# Side-chain swaps in a nanobody against a citrus S-protein homolog

The target is an S-protein homolog from Citrus, possibly a single domain of it: MSSGQEIRYFPGLRTTFDEYIINGINSSDKPLFIHCQSRDDDLGEHYLKAGEDFHWHFWVNFFRTTLFFCHMKWEDKETRFDVFTAGKEGKKCDKTGNVYWLVQESGFYLSDDKSSWSKQYDWP

The starting binder was a 116-residue nanobody (VHH): EVKLVESGGGLVQPGGSLRLSCAASGSSISDYIMGWYRQTPGKQRDLVADILPSGGTFYGDSVKGRFTISRDNTKNTVYLQMNSLKPEDTAVYYCYGQLPGRPRYWGQGTQVTVSS

Residues are numbered sequentially along each chain, without an antibody numbering scheme. None of these binders was made or assayed, so every structure and outcome below is a computed prediction.

The site lay mostly on the target's strands, with loops around L67 and D122 to P124 at its edges. At the start, target R80 was surrounded by binder side chains, including I33 from CDR1, Y37 and L47 from the framework, and D50 from CDR2, which formed a salt bridge with it. The binder's L52 and F58, also in CDR2, covered neighboring strand residues, while P100 in CDR3 reached target Y121.

A script chose the swaps, and each mutant was built from the best design so far and compared with it.

## S54F/P103R

S54F/P103R was predicted to be helpful and became the best design so far. In CDR2, S54 had rested against target L67 and hydrogen-bonded to D82. Phenylalanine gave up that bond but lay across target L67, D82 and T85. In CDR3, P103 had grazed target P124, and arginine found no lasting partner. The ring's broader coverage may have helped, but the two swaps share the credit.

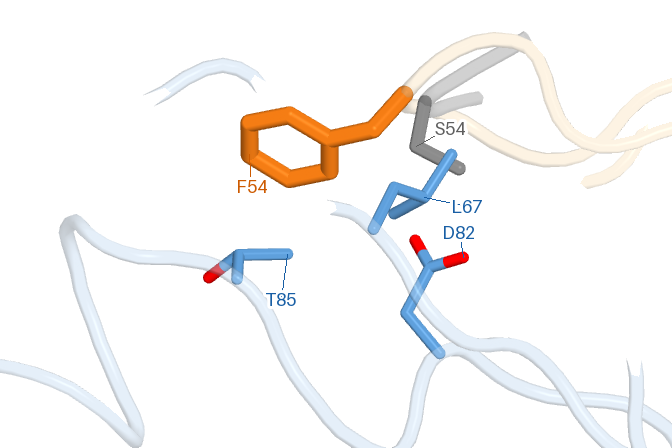
S54F beside target L67, D82 and T85, with the old side chain in gray, the new one in orange and target residues in blue. In every panel, a dashed line is a polar contact in that particular model; some don't hold up in repeat predictions, and the text doesn't count them.

## G101L/R102P

With G101L/R102P, predicted affinity fell sharply. Both CDR3 residues had only skimmed the target's tail around D122 and P124, yet the mutant could not be placed reliably. Replacing a flexible glycine and adding a rigid proline next door may have distorted the loop.

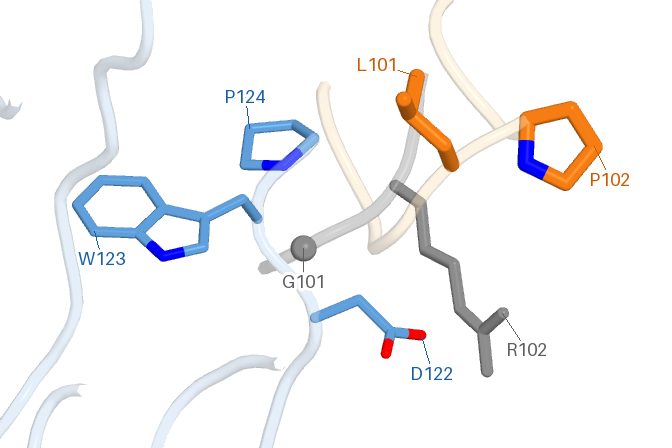
G101L/R102P laid onto the earlier design's pose, near target D122, W123 and P124.

## F58Q/R102T

F58Q/R102T ranked far lower, with no trustworthy binding geometry. The binder's F58 had covered target F69, C70, H71 and R80, whereas R102 was peripheral. Polar, flexible glutamine is plausibly a poor substitute for a flat ring on that patch, although its effect was not isolated.

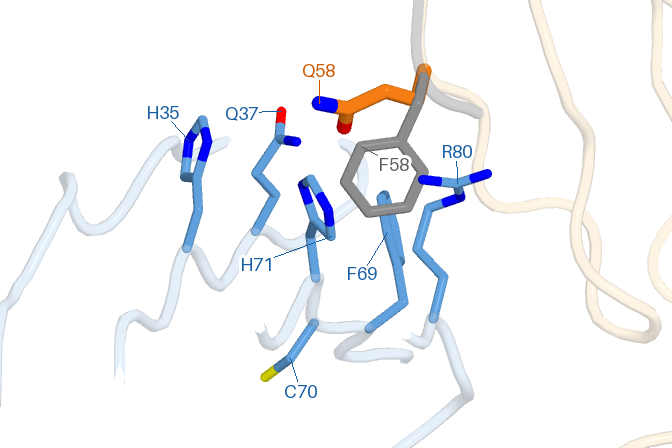
F58Q laid onto the earlier design's pose, near target F69, C70, H71 and R80.

## D50Y/L52F/P100I

D50Y/L52F/P100I was predicted to be very harmful, and its placement was uncertain. Tyrosine removed the charge that had paired binder D50 with target R80. The other swaps enlarged residues already touching the target, L52 at F69, F81 and D82, and P100 at F81 and Y121. Lost charge pairing, crowding or both could be responsible.

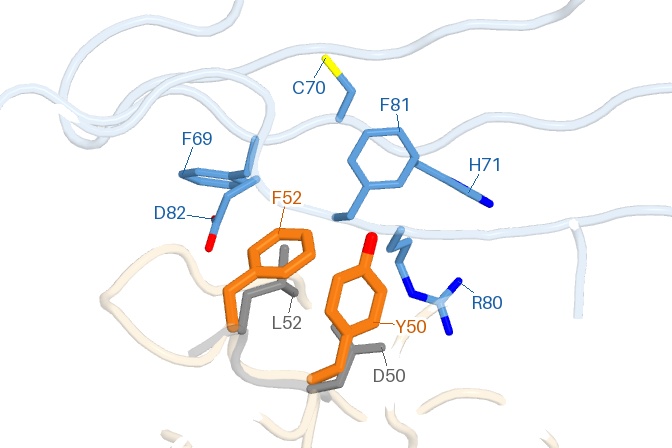
L52F and D50Y laid onto the earlier design's pose, near target F69, R80, F81 and D82.

## G56H/F58A

G56H/F58A greatly weakened the modelled interaction and left no dependable pose. Alanine stripped away the ring that had covered target F69 to H71. Histidine added bulk in CDR2 where G56 had just brushed target L67 and F69, and probably could not make up for the missing ring.

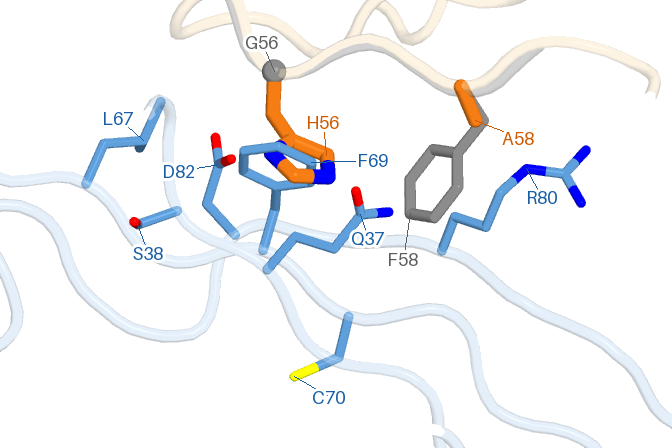
F58A and G56H laid onto the earlier design's pose, near target Q37, L67, F69 and C70.

## F58Y/R102S

F58Y/R102S also ranked far lower, without a convincing pose. Tyrosine kept the binder's ring and added only a hydroxyl, which can be costly to bury in a snug site. However, serine also replaced R102 near the target's tail, so the blame could not be assigned.

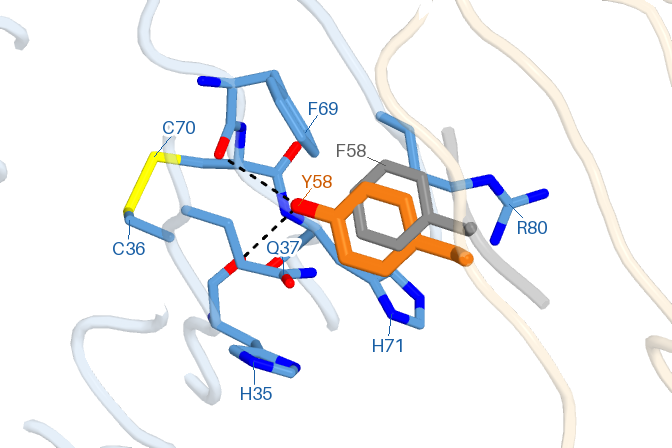
F58Y beside target H35, Q37, F69, C70 and H71.

## G56N/P100D/R102M

Predicted affinity dropped steeply for G56N/P100D/R102M, and the complex was poorly defined. Binder G56 and R102 had made only glancing contacts, but P100 had rested on target F81 and Y121. A charged aspartate likely suits those aromatic rings badly, though any of the three swaps may have contributed.

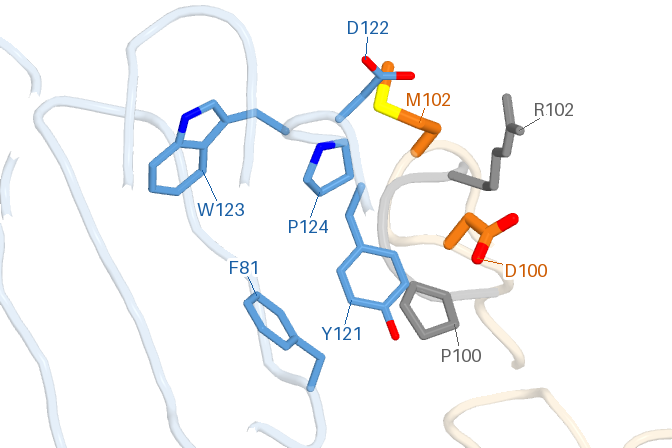
P100D and R102M laid onto the earlier design's pose, near target F81, Y121, D122 and P124.

## I33V/P100V

I33V/P100V strengthened the modelled interaction and became the best design so far. Binder V33 grazed target R80 as isoleucine had, and V100 met the same F81 and Y121 as proline. Valine is compact and nonpolar, a reasonable match for those rings, and it frees the backbone from proline's constraint. The unchanged partners do not reveal which swap helped.

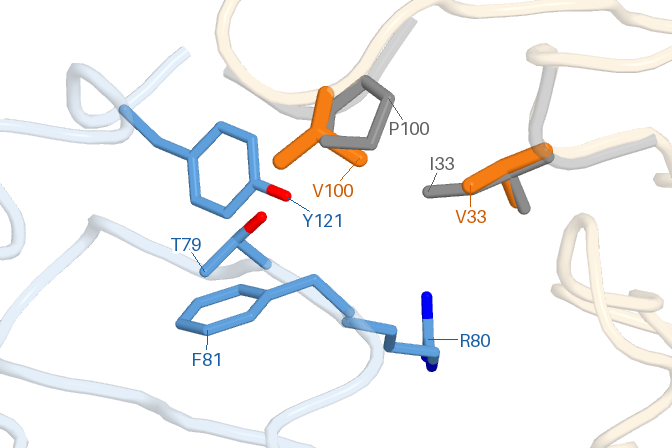
P100V and I33V beside target T79, R80, F81 and Y121.

## R102S/R104A

R102S/R104A was predicted to be harmful. Serine kept the faint contact with target P124, and alanine removed a positive CDR3 charge that had sat near the positive target R80. Elsewhere, binder F58 reached target H35 and binder Y96 gained a hydrogen bond to R80. These changes look favorable, so the contacts do not explain the loss.

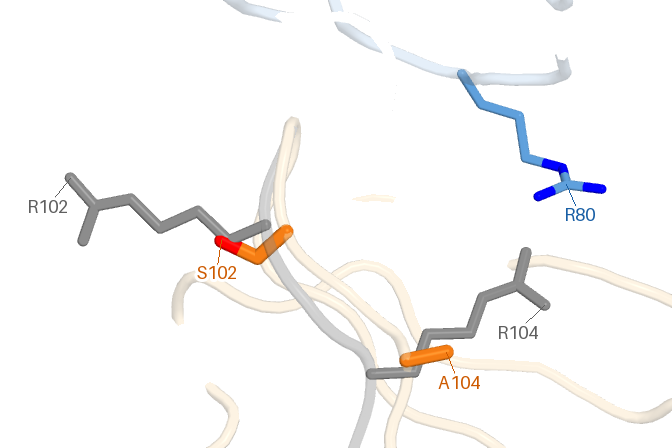
R104A and R102S, with target R80.

## F54S/R102S

F54S/R102S ranked lower. Binder F54 had covered target L67, D82 and T85, with a backbone hydrogen bond to R39. Serine kept L67 and restored the hydrogen bond to D82, while S102 still skimmed P124. The smaller contact area might matter, but this mutant also shared R102S with the previous one.

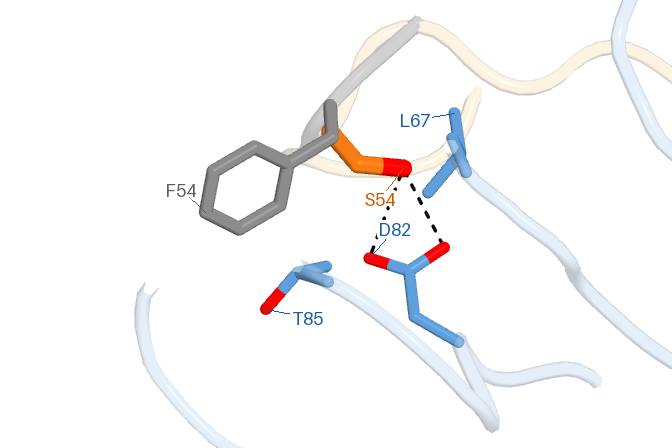
F54S beside target L67, D82 and T85.

## R102S/R103P

The modelled interaction got weaker with R102S/R103P. Neither residue at binder position 103 held a steady contact, and position 102 stayed at the fringe of target P124. Every mutant carrying S102 had now lost ground, which casts suspicion on it, perhaps through an effect on loop shape, but it was never tried alone.

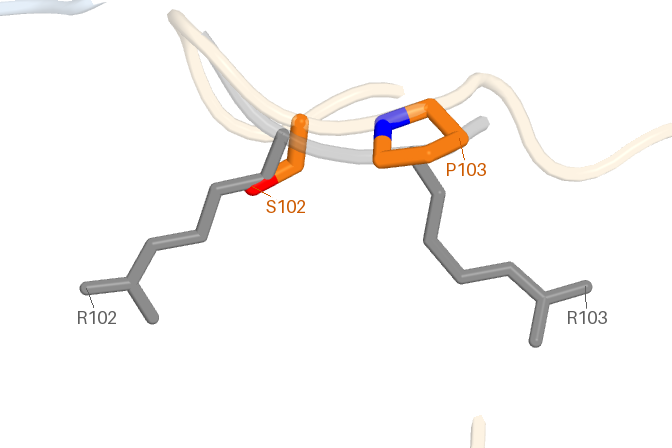
R102S and R103P, with no target residue close enough to be drawn.

## L52Y/F54W

L52Y/F54W was predicted to be severely harmful, and no reliable complex emerged. Binder L52 had fitted against target F69, R80 and F81, with F54 close by on L67, D82 and T85. Enlarging both may have overfilled the space between CDR2 and the target.

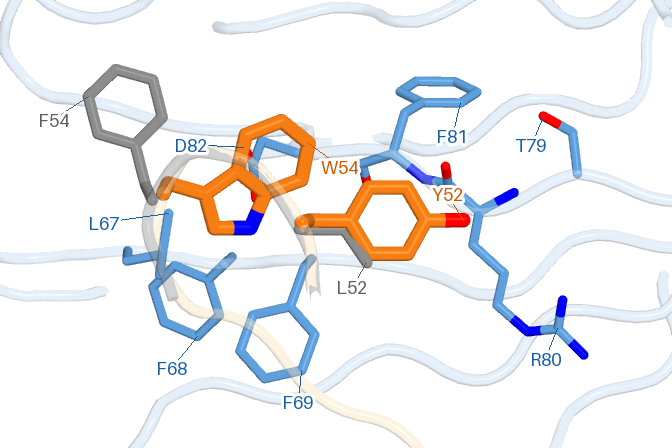
L52Y/F54W laid onto the earlier design's pose, near target L67, F69, R80, F81 and D82.

## F54S/R102N/R104A

Predicted affinity rose with F54S/R102N/R104A, making it the best design so far. Binder S54 again traded the ring's coverage for a hydrogen bond to target D82, N102 grazed P124, and A104 removed the like charge near R80. Binder V33 now rested on target R80 and F58 reached H35, although binder D61 came near the similarly negative target E45.

F54S and R104A had each ranked lower when paired with R102S. The difference may lie in asparagine rather than serine at 102, or in the combination, and no single swap can claim it.

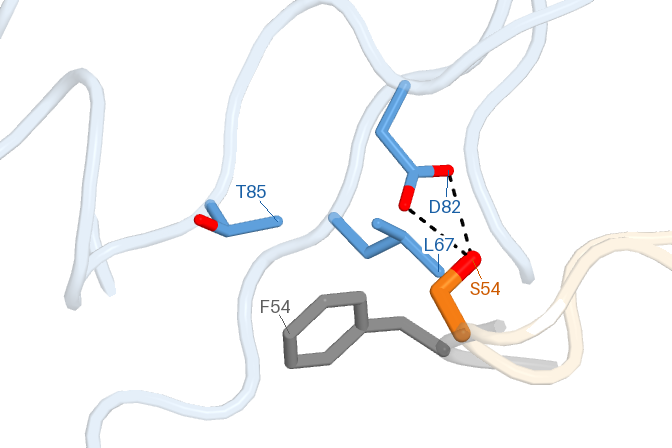
F54S beside target L67, D82 and T85.

## L52F/G101D

L52F/G101D ranked far lower despite making new contacts. Binder F52 kept target F69, R80 and F81 and added H71. Binder D50 gained a hydrogen bond to H71 but no longer lay against R80, which binder Y96 now did. Meanwhile, D101 pressed a negative charge against target D122, where glycine had only brushed past. Both that repulsion and the rearrangement around R80 are plausible costs.

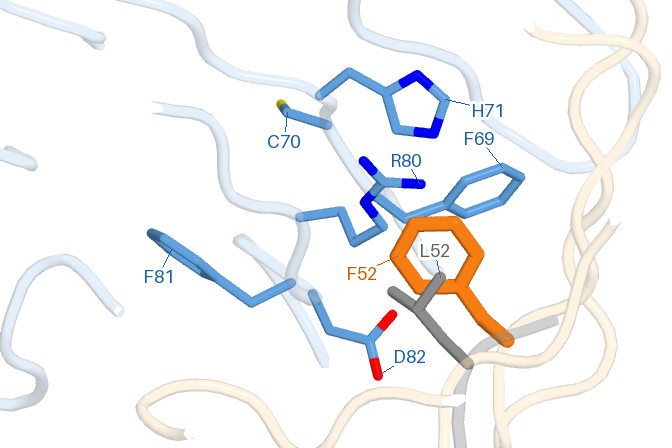
L52F beside target F69, H71, R80 and F81.

## V100D/G101Y

V100D/G101Y made the modelled interaction much weaker, with no credible pose. Aspartate replaced the binder's nonpolar contact with target F81 and Y121, and tyrosine added a large ring where glycine had passed close to D122 through P124. The result echoed the earlier mutants that put a charge at 100 or bulk at 101.

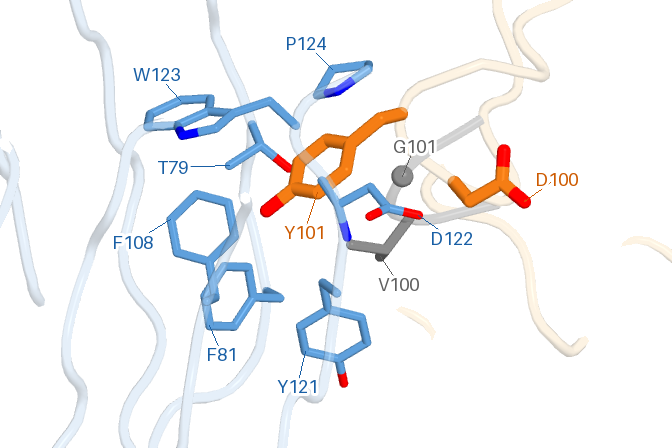
G101Y and V100D laid onto the earlier design's pose, near target F81, Y121, D122 and W123.

## F58Y/N102F

With F58Y/N102F, predicted affinity fell a long way. Binder Y58 hydrogen-bonded to the target backbone at H35 and F69 to H71 and touched R80, but lost phenylalanine's contact with Q37. Binder V33 slipped off R80, and F102 remained marginal at P124. The new bonds may not have repaid burying the hydroxyl, though position 102 again changed alongside it.

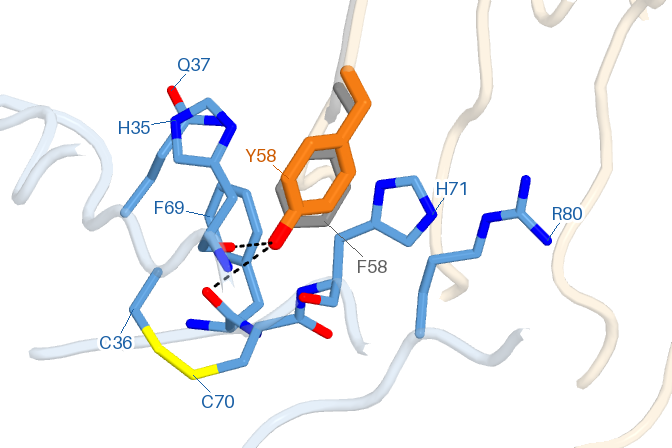
F58Y beside target H35, Q37, F69, C70, H71 and R80.

## V33L/G56D

V33L/G56D was predicted to be strongly harmful and could not be positioned with confidence. Leucine changed the size and branching of the binder residue resting on target R80, and aspartate introduced a charge near the nonpolar L67 and F69. As in the other mutants at 56, losing glycine may itself have strained the CDR2 turn.

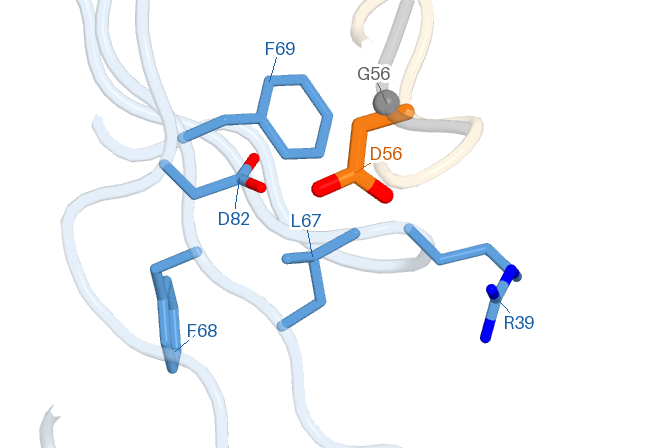
G56D laid onto the earlier design's pose, near target L67, F69 and D82.

## D50W/S54F/G56W

D50W/S54F/G56W ranked far lower, and its pose was unresolved. The swaps removed the binder side chains that formed the salt bridge to target R80 and the hydrogen bond to D82, and put a large ring at 56, beside target L67 and F69. Since F54 had been accommodated before, the tryptophans are the likelier cause.

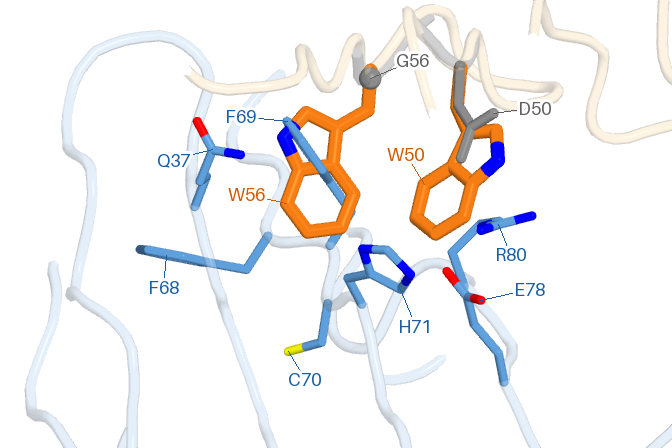
D50W and G56W laid onto the earlier design's pose, near target Q37, F69, H71 and R80.

## The final design

The best design overall came from the F54S/R102N/R104A mutant and carried I33V/P100V/R102N/P103R/R104A relative to the start, with position 54 back at serine. It ranked far higher than the starting nanobody, and its interface was predicted with confidence.

Its sequence: EVKLVESGGGLVQPGGSLRLSCAASGSSISDYVMGWYRQTPGKQRDLVADILPSGGTFYGDSVKGRFTISRDNTKNTVYLQMNSLKPEDTAVYYCYGQLVGNRAYWGQGTQVTVSS

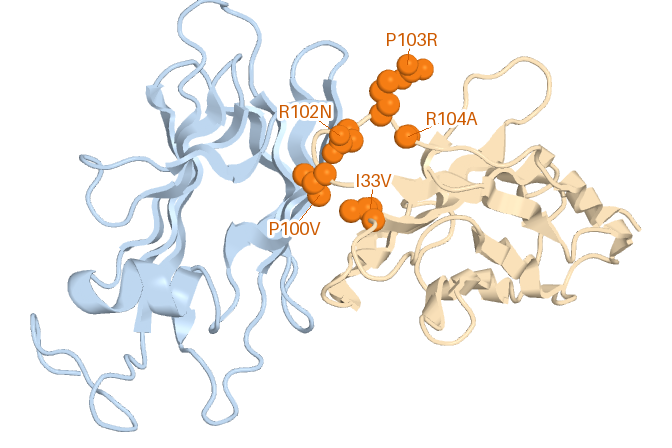
The final complex, with the target in pale blue, the binder in pale orange and side chains that differ from the start as orange spheres.

## What this target wants

The predictions favor a binder organized around target R80, with an acidic D50 for the salt bridge, Y37 and Y96 for hydrogen bonds, and modest aliphatic side chains at 33 and 52. They favor phenylalanine at binder position 58 over target H35, Q37 and F69 to H71, and a compact nonpolar residue such as valine at 100 against target F81 and Y121. At binder position 54, both a serine bonded to target D82 and a phenylalanine over L67 appeared in improved designs.

Because swaps always came in groups, the cautions are inferences. The predictions favor keeping the binder's glycines at 56 and 101, and avoiding aromatics at 50 and 52, aspartate at 100 or 101, and even tyrosine in place of F58. They also lean toward asparagine over serine at 102, and perhaps toward no positive charge at 104, near target R80.